# Variants of a nanobody against a DUF2969 domain-containing protein

The target is a DUF2969 domain-containing protein from Enterococcaceae, or possibly one domain of it: MKKNKDIEVRIEETKKTISGSTYDVTELYIGKKKIGEVLAYGPKEFQSFMDNEELGASKSLDLAIESIIRQWNLHE

The starting binder is a 120-residue nanobody: EVQLLESGGGEVQPGGSLRLSCAASGFTFSDYIMNWYRQAPGKQREWVSEIDSDGDTKYAESVKGRFTISRDNAKNTLYLQMSSLRAEDTAVYYCAKGGRASYGYVLWRWGQGTLVTVKP

Co-folded model of the target and the binder:
């Protein structure tokens, strides 16, 4: 059985305006491929997205990022 | 350098118990989300459990009530207590270091795995 590979995820910070409100966005990349993003709706409310689908909300940015990486790891 | 070393695997009868350990080094263990995954031969990888830096836990539905993840930050060690084991739990179990945003990237890392065999 092949060993799992370490994952380097590059993070880009940007902003999105949705219905007049501006949110901080954390975009996640492996190489040049965007694998997901996190929108910060509040100090303890971070919504994760993958392939334009909601994955769920988390209390911290790190947990929101982890949920995207978990979904990526399951599709290998 | 980051190192993750799993141990505690072995053969066990159905209904039995095992405790897996993952010795961690090369990073500030207490700051990171830690995970267990497993993979049976010829099957897709399966997420088992996570524990965050606050000690909050999550479990896959298939292991809830039977497995307990924990961490000892003083010993830089992650644990998985497995009980009521079933044949379907046979797999190589992997410890995984989660990421933490820093300087614009996240490094996510796997251990080498430990084999758990539940005899039919």
């Amino acid at each position: 059985m092949k060993k799992n590979k370490d994952i380097e995820v590059r993070i880009e910070e940007t902003k999105k305006t949705i219905s007049g409100s501006t949110y901080d966005v954390t975009e996640l990349y492996i190489g040049k491929k965007k694998i997901g993003e996190v929108l910060a709706y509040g100090p303890k409310e971070f919504q994760s997205f993958m392939d334009n689908e909601e994955l769920g909300a988390s209390k911290s940015l790190d947990l929101a990022i982890e949920s995207i990486i978990r979904q990526w790891n399951l599709h290998e | 350098e980051v190192q993750l070393l799993e141990s505690g695997g072995g053969e066990v009868q159905p209904g039995g118990s095992l405790r897996l350990s993952c010795a961690a080094s090369g990073f500030t263990f207490s700051d990171y989300i830690m995970n267990w995954y497993r993979q049976a031969p010829g099957k897709q990888r399966e997420w088992v459990s996570e524990i965050d830096s606050d000690g909050d836990t999550k479990y896959a539905e298939s292991v809830k009530g039977r497995f307990t993840i924990s961490r000892d930050n003083a010993k830089n060690t992650l644990y998985l207590q497995m009980s009521s084991l079933r044949a379907e739990d046979t797999a190589v179990y992997y410890c995984a270091k989660g990421g933490r945003a820093s300087y614009g990237y996240v490094l996510w890392r796997w251990g080498q795995g430990t084999l758990v065999t539940v005899k039919p």

The site comprises a target strand (I7 to I11), the loop before it, and a helix that includes D62, I65, E66 and R70. The binder's CDR3 pairs with the strand, while residues from all three CDRs and the framework meet the helix. Numbering is sequential along each chain and follows no antibody scheme.

All structures and binding effects are computed estimates, and none has been tested experimentally. Each variant is compared with its parent sequence, the best design up to that point.

## I33T

Binder I33, in CDR1, rests against target D62, L63 and E66. If I33T goes ahead, the parent sequence is predicted to remain the better binder. The variant has no reliable docked structure, but threonine is smaller and more polar, and probably covers this helix surface less well.

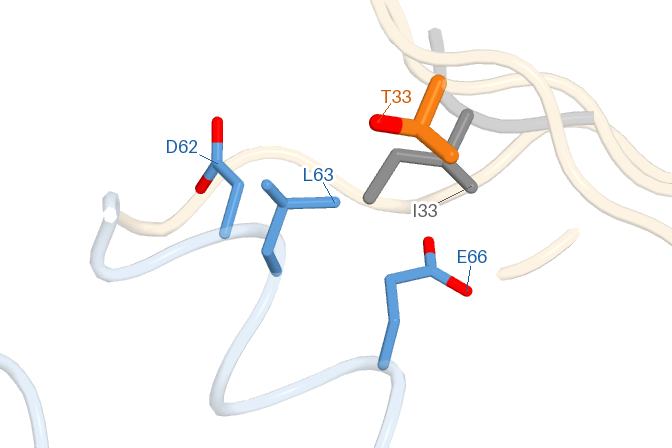
I33T beside target D62, L63 and E66, with the old side chain gray, the new one orange and target residues blue. These views use one predicted model apiece and draw its polar contacts as dashes; some don't hold up in repeat predictions, and the text doesn't count them.

## G98H and A101K

In the binder's CDR3, G98 grazes target E66, and the A101 backbone hydrogen-bonds to target D62. In the G98H/A101K variant, modeled binding is weaker than in the parent sequence. Its placement is uncertain. Either larger side chain could crowd the helix, and their effects cannot be separated.

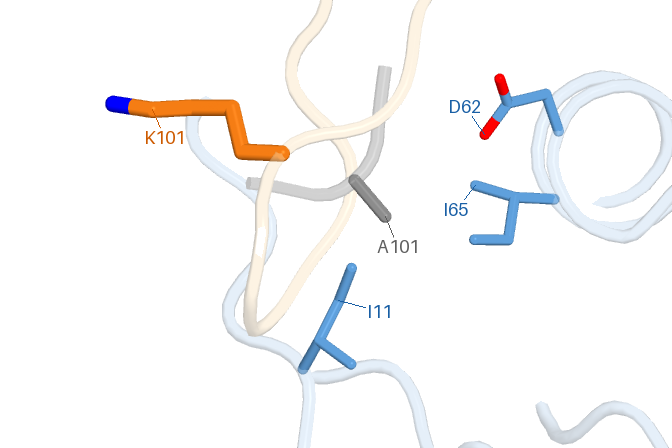
A101K overlaid on the parent's pose, with target I11, D62 and I65.

## I33V and R109P

Binder I33 lies on the target helix, while R109 in CDR3 forms a salt bridge with target D6. The I33V/R109P variant may well bind less tightly than the parent sequence, according to the prediction. No dependable pose emerges. Valine may cover less of the helix, while proline removes a charge and restricts the backbone, so either could contribute.

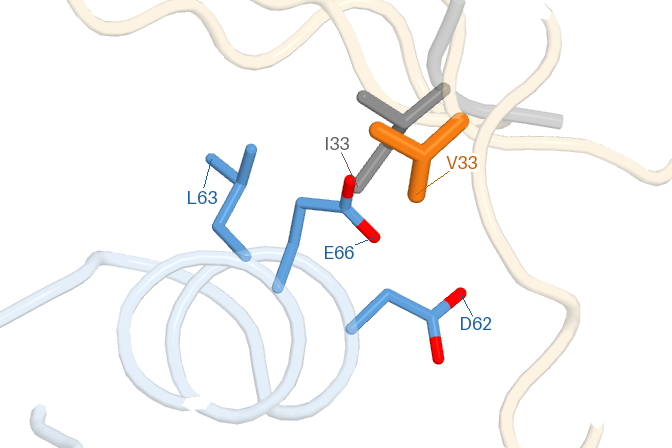
I33V with target D62, L63 and E66.

## G99N

Binder G99 hydrogen-bonds through its backbone to target E66. If it becomes asparagine, the parent sequence is expected to keep the advantage. The new contacts are unresolved, though a side chain here may lack room or disfavor a loop shape that glycine allows.

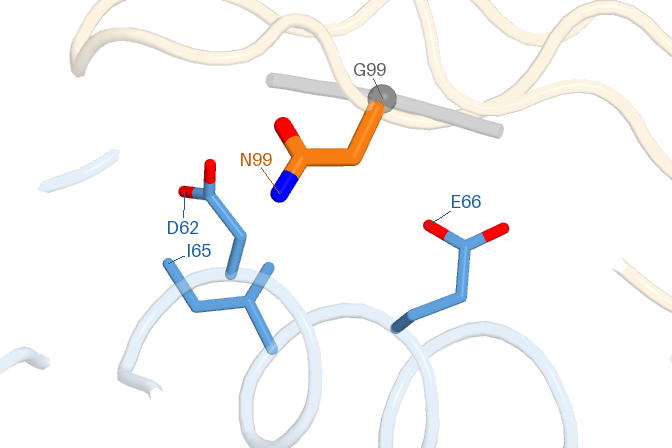
G99N with target D62, I65 and E66.

## I33L

This change keeps the size and hydrophobicity of binder I33, which touches target D62, L63 and E66. In the I33L variant, predicted binding is weaker than in the parent sequence, and no clear pose is found. Together with I33T, this suggests that isoleucine's particular shape matters as well as its nonpolar character.

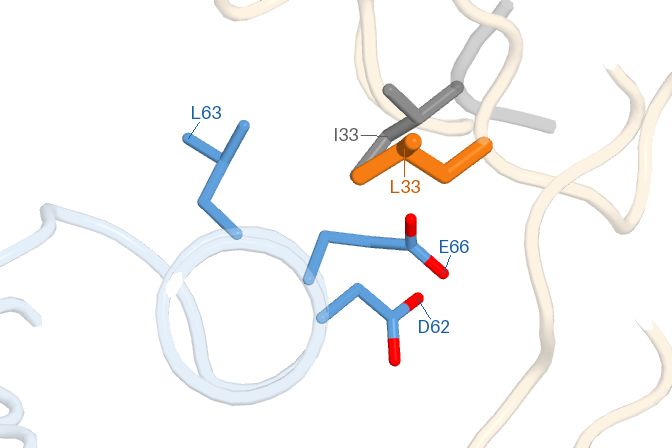
I33L with target D62, L63 and E66.

## R109H

Binder R109 lies against target D6 and pairs with its charge. Taken alone, R109H is predicted to loosen binding relative to the parent sequence. The variant cannot be placed reliably, but histidine, shorter and mostly neutral, is plausibly a poorer partner for aspartate.

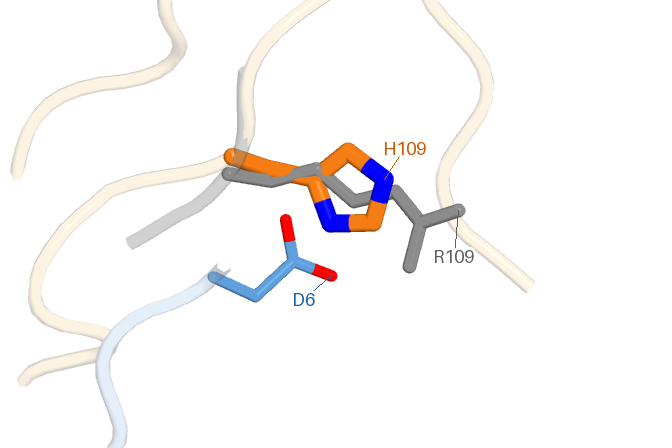
R109H overlaid on the parent's pose, with target D6.

## F29V and L107Y

Binder F29, in CDR1, has no consistent target contact, while L107 in CDR3 leans on target E8. If F29V and L107Y go ahead, the parent sequence is predicted to be outperformed, and both changes are carried forward.

V29 still makes no steady contact, and Y107 stays against target E8. Nearby, binder V106 gains packing with target I65, and binder W108 with target N73. Tyrosine may seat the paired strands better, but an indirect effect of V29 is also possible, so neither takes sole credit.

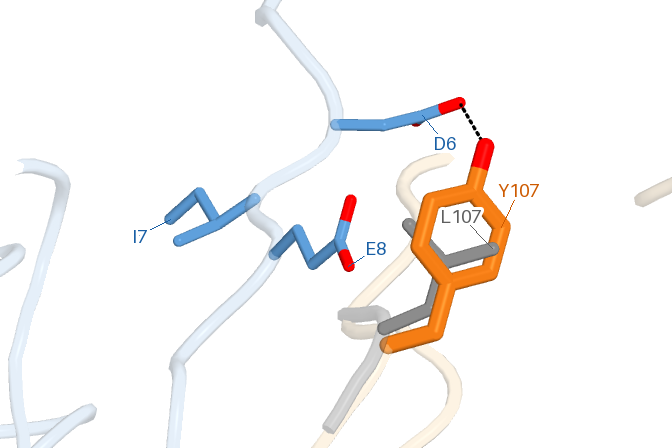
L107Y with target D6, I7 and E8.

## A101H and W108V

The backbone of binder A101 bonds to target D62. Binder W108 pairs with the backbone of target I7, packs against I7, I69 and N73, and hydrogen-bonds to E66. In the A101H/W108V variant, computed binding is weaker than in the new parent sequence.

H101 reaches target I11, L61 and I65 and adds a hydrogen bond to D62. V108 retains only the backbone pairing and the contact with target I69. Losing the indole between strand and helix probably outweighs the histidine's added contacts, although neither change is isolated.

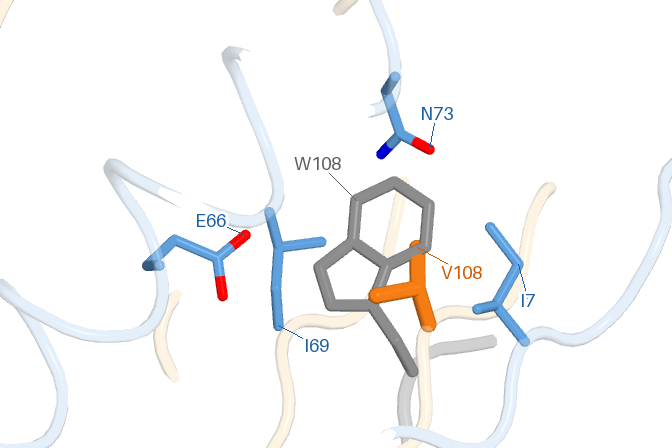
W108V with target I7, E66, I69 and N73.

## I33T revisited

In the current parent sequence, binder I33 still touches target D62, L63 and E66. On its own, I33T is expected to make this design bind less tightly. T33 touches only E66, the recently gained packing of binder V106 and W108 disappears, and binder R45 loses a hydrogen bond to target N4. Although binder G99 gains a bond to target E66, the smaller residue appears to loosen the wider interface.

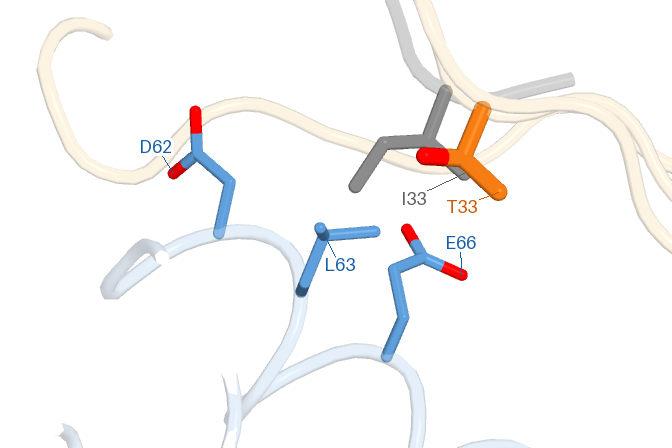
I33T in the current parent sequence, with target D62, L63 and E66.

## Y105A

Binder Y105, in CDR3, makes only glancing contact with target V9 and I11. If it is cut back to alanine, the parent sequence is predicted to bind better. A105 touches target E8, but binder V106 loses its packing with target I11, and binder R45 and W110 lose hydrogen bonds to target N4 and D6, respectively. The ring may help position CDR3.

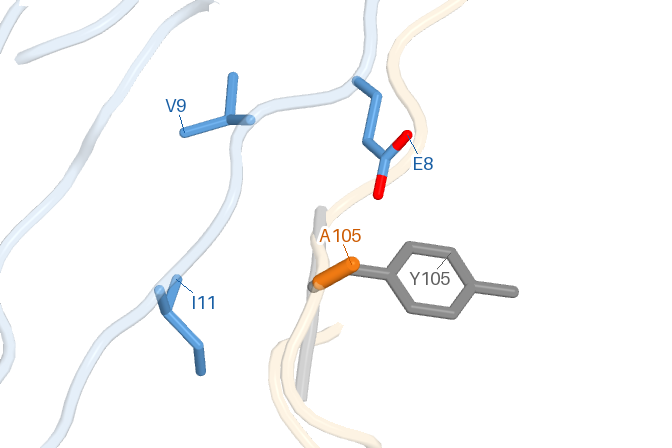
Y105A with target E8, V9 and I11.

## D52F and W108Y

Binder D52, in CDR2, forms a salt bridge with target K59, while binder W108 spans the target's strand and helix. In the D52F/W108Y variant, predicted binding is far weaker than in the parent sequence, with no trustworthy pose. Phenylalanine cannot form the salt bridge, and tyrosine may not reproduce the indole's fit. Each change's share of the loss is unknown.

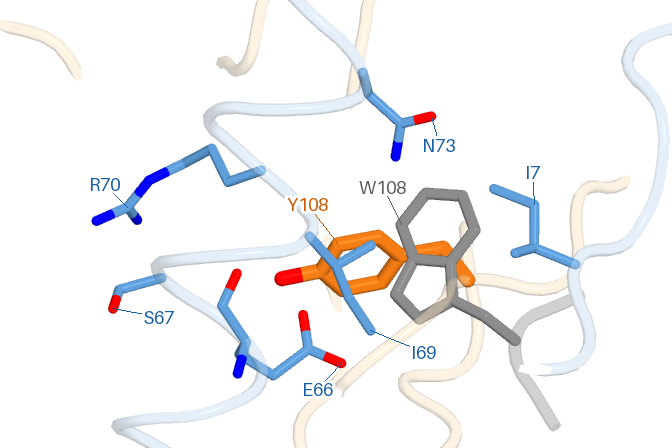
W108Y overlaid on the parent's pose, with target I7, E66, S67, I69, R70 and N73.

## D56E

Binder D56, in CDR2, also pairs with target K59. By itself, lengthening it to glutamate may well weaken binding relative to the parent sequence, the modeling suggests. E56 keeps the salt bridge, so the contacts do not explain the difference.

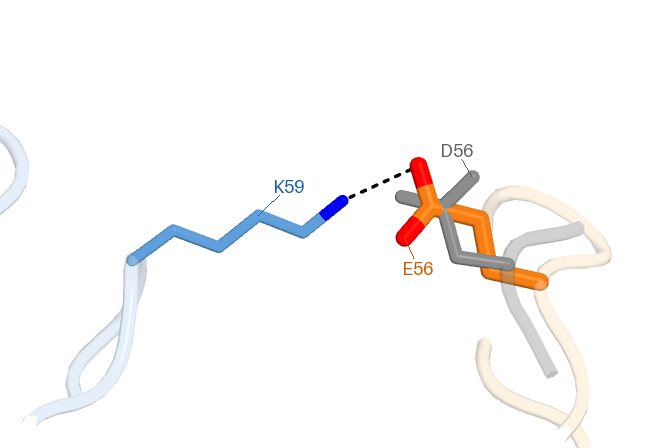
D56E with target K59.

## R109Y

This change puts a neutral aromatic ring where binder R109 pairs with target D6. If R109Y goes ahead, the parent sequence is expected to be the better binder by far. The variant's contacts cannot be assigned. As with histidine and proline, the loss of a long, flexible, positive side chain may be responsible.

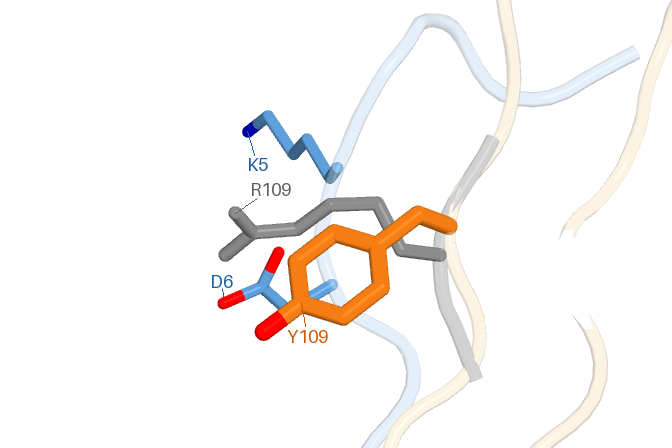
R109Y with target K5 and D6.

## A101I

Binder A101 has only a methyl side chain and meets target D62 through its backbone. In the A101I variant, predicted binding is far stronger than in the parent sequence, and the change is carried forward.

I101 packs against target I11 and I65, probably burying a hydrophobic patch between strand and helix. That apparently outweighs losing both the backbone bond to D62 and the salt bridge from binder R109 to target D6. Lysine and histidine are more polar and may suit this patch less, but each appears only alongside another change.

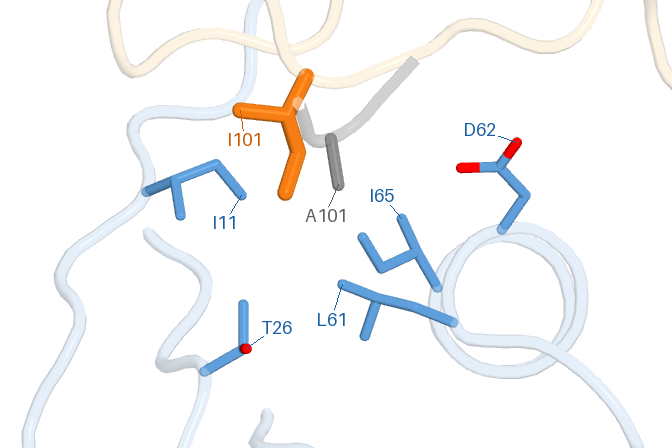
A101I with target I11, T26, L61, D62 and I65.

## G104L

Binder G104, in CDR3, makes a backbone-to-backbone hydrogen bond with target I11. Taken alone, G104L is predicted to give much looser binding than the parent sequence. No convincing pose results. A bulky side chain may crowd the strand pairing or distort the loop leading into it.

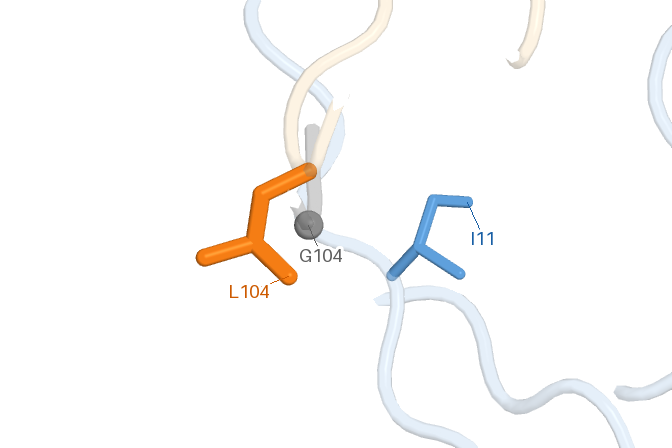
G104L with target I11.

## G104P

Here a rigid proline replaces binder G104 opposite target I11. If this change goes ahead, the parent sequence is predicted to remain the better binder. P104 keeps the backbone bond, and binder Y103 gains contact with target I11, but binder I101 leaves I11 and picks up target L61. Both substitutions at position 104 suggest that glycine permits the loop shape best suited to this site.

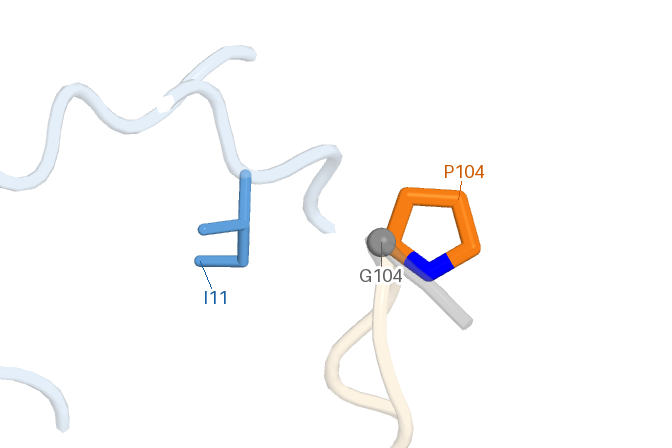
G104P with target I11.

## The resulting design

The best design carries F29V, A101I and L107Y. Its interface is modeled with confidence, and it is predicted to bind far better than the starting design.

Its sequence is: EVQLLESGGGEVQPGGSLRLSCAASGFTVSDYIMNWYRQAPGKQREWVSEIDSDGDTKYAESVKGRFTISRDNAKNTLYLQMSSLRAEDTAVYYCAKGGRISYGYVYWRWGQGTLVTVKP

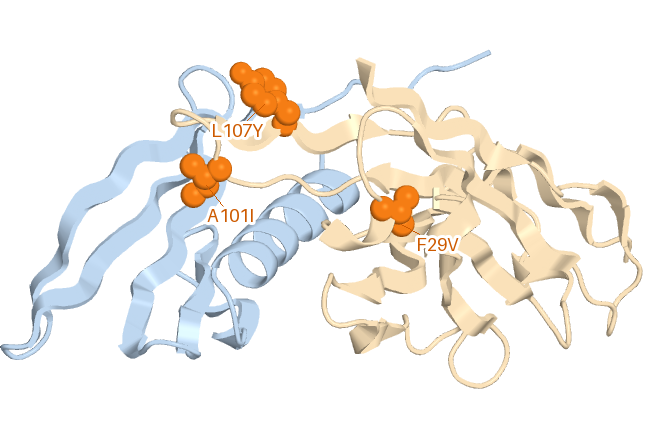
The whole final complex, with the target pale blue, the binder pale orange and side chains that differ from the start as orange spheres.

## What the target asks of a binder

The predictions favor a CDR3 that pairs its backbone with the target strand through G104, V106 and W108 and fills the space toward the helix with nonpolar side chains. The clearest gain is isoleucine at binder position 101, against target I11 and I65. Tryptophan at 108 combines broad packing with a hydrogen bond to target E66, while Y107 and V29 are supported only as a pair.

Around this core, the favored binder keeps isoleucine at 33, tyrosine at 105 and arginine at 109. Its acidic CDR2 meets target K59 and R70, and framework Y37, R45, W47 and W110 cover the end of the helix and the loop before the strand, although these framework positions are not varied.

The predictions argue against replacing binder G99 or G104, shrinking the aromatics at 105 or 108, or putting a ring at 109. Even conservative changes such as I33L and D56E are disfavored, so shape and length appear to matter alongside hydrophobicity and charge.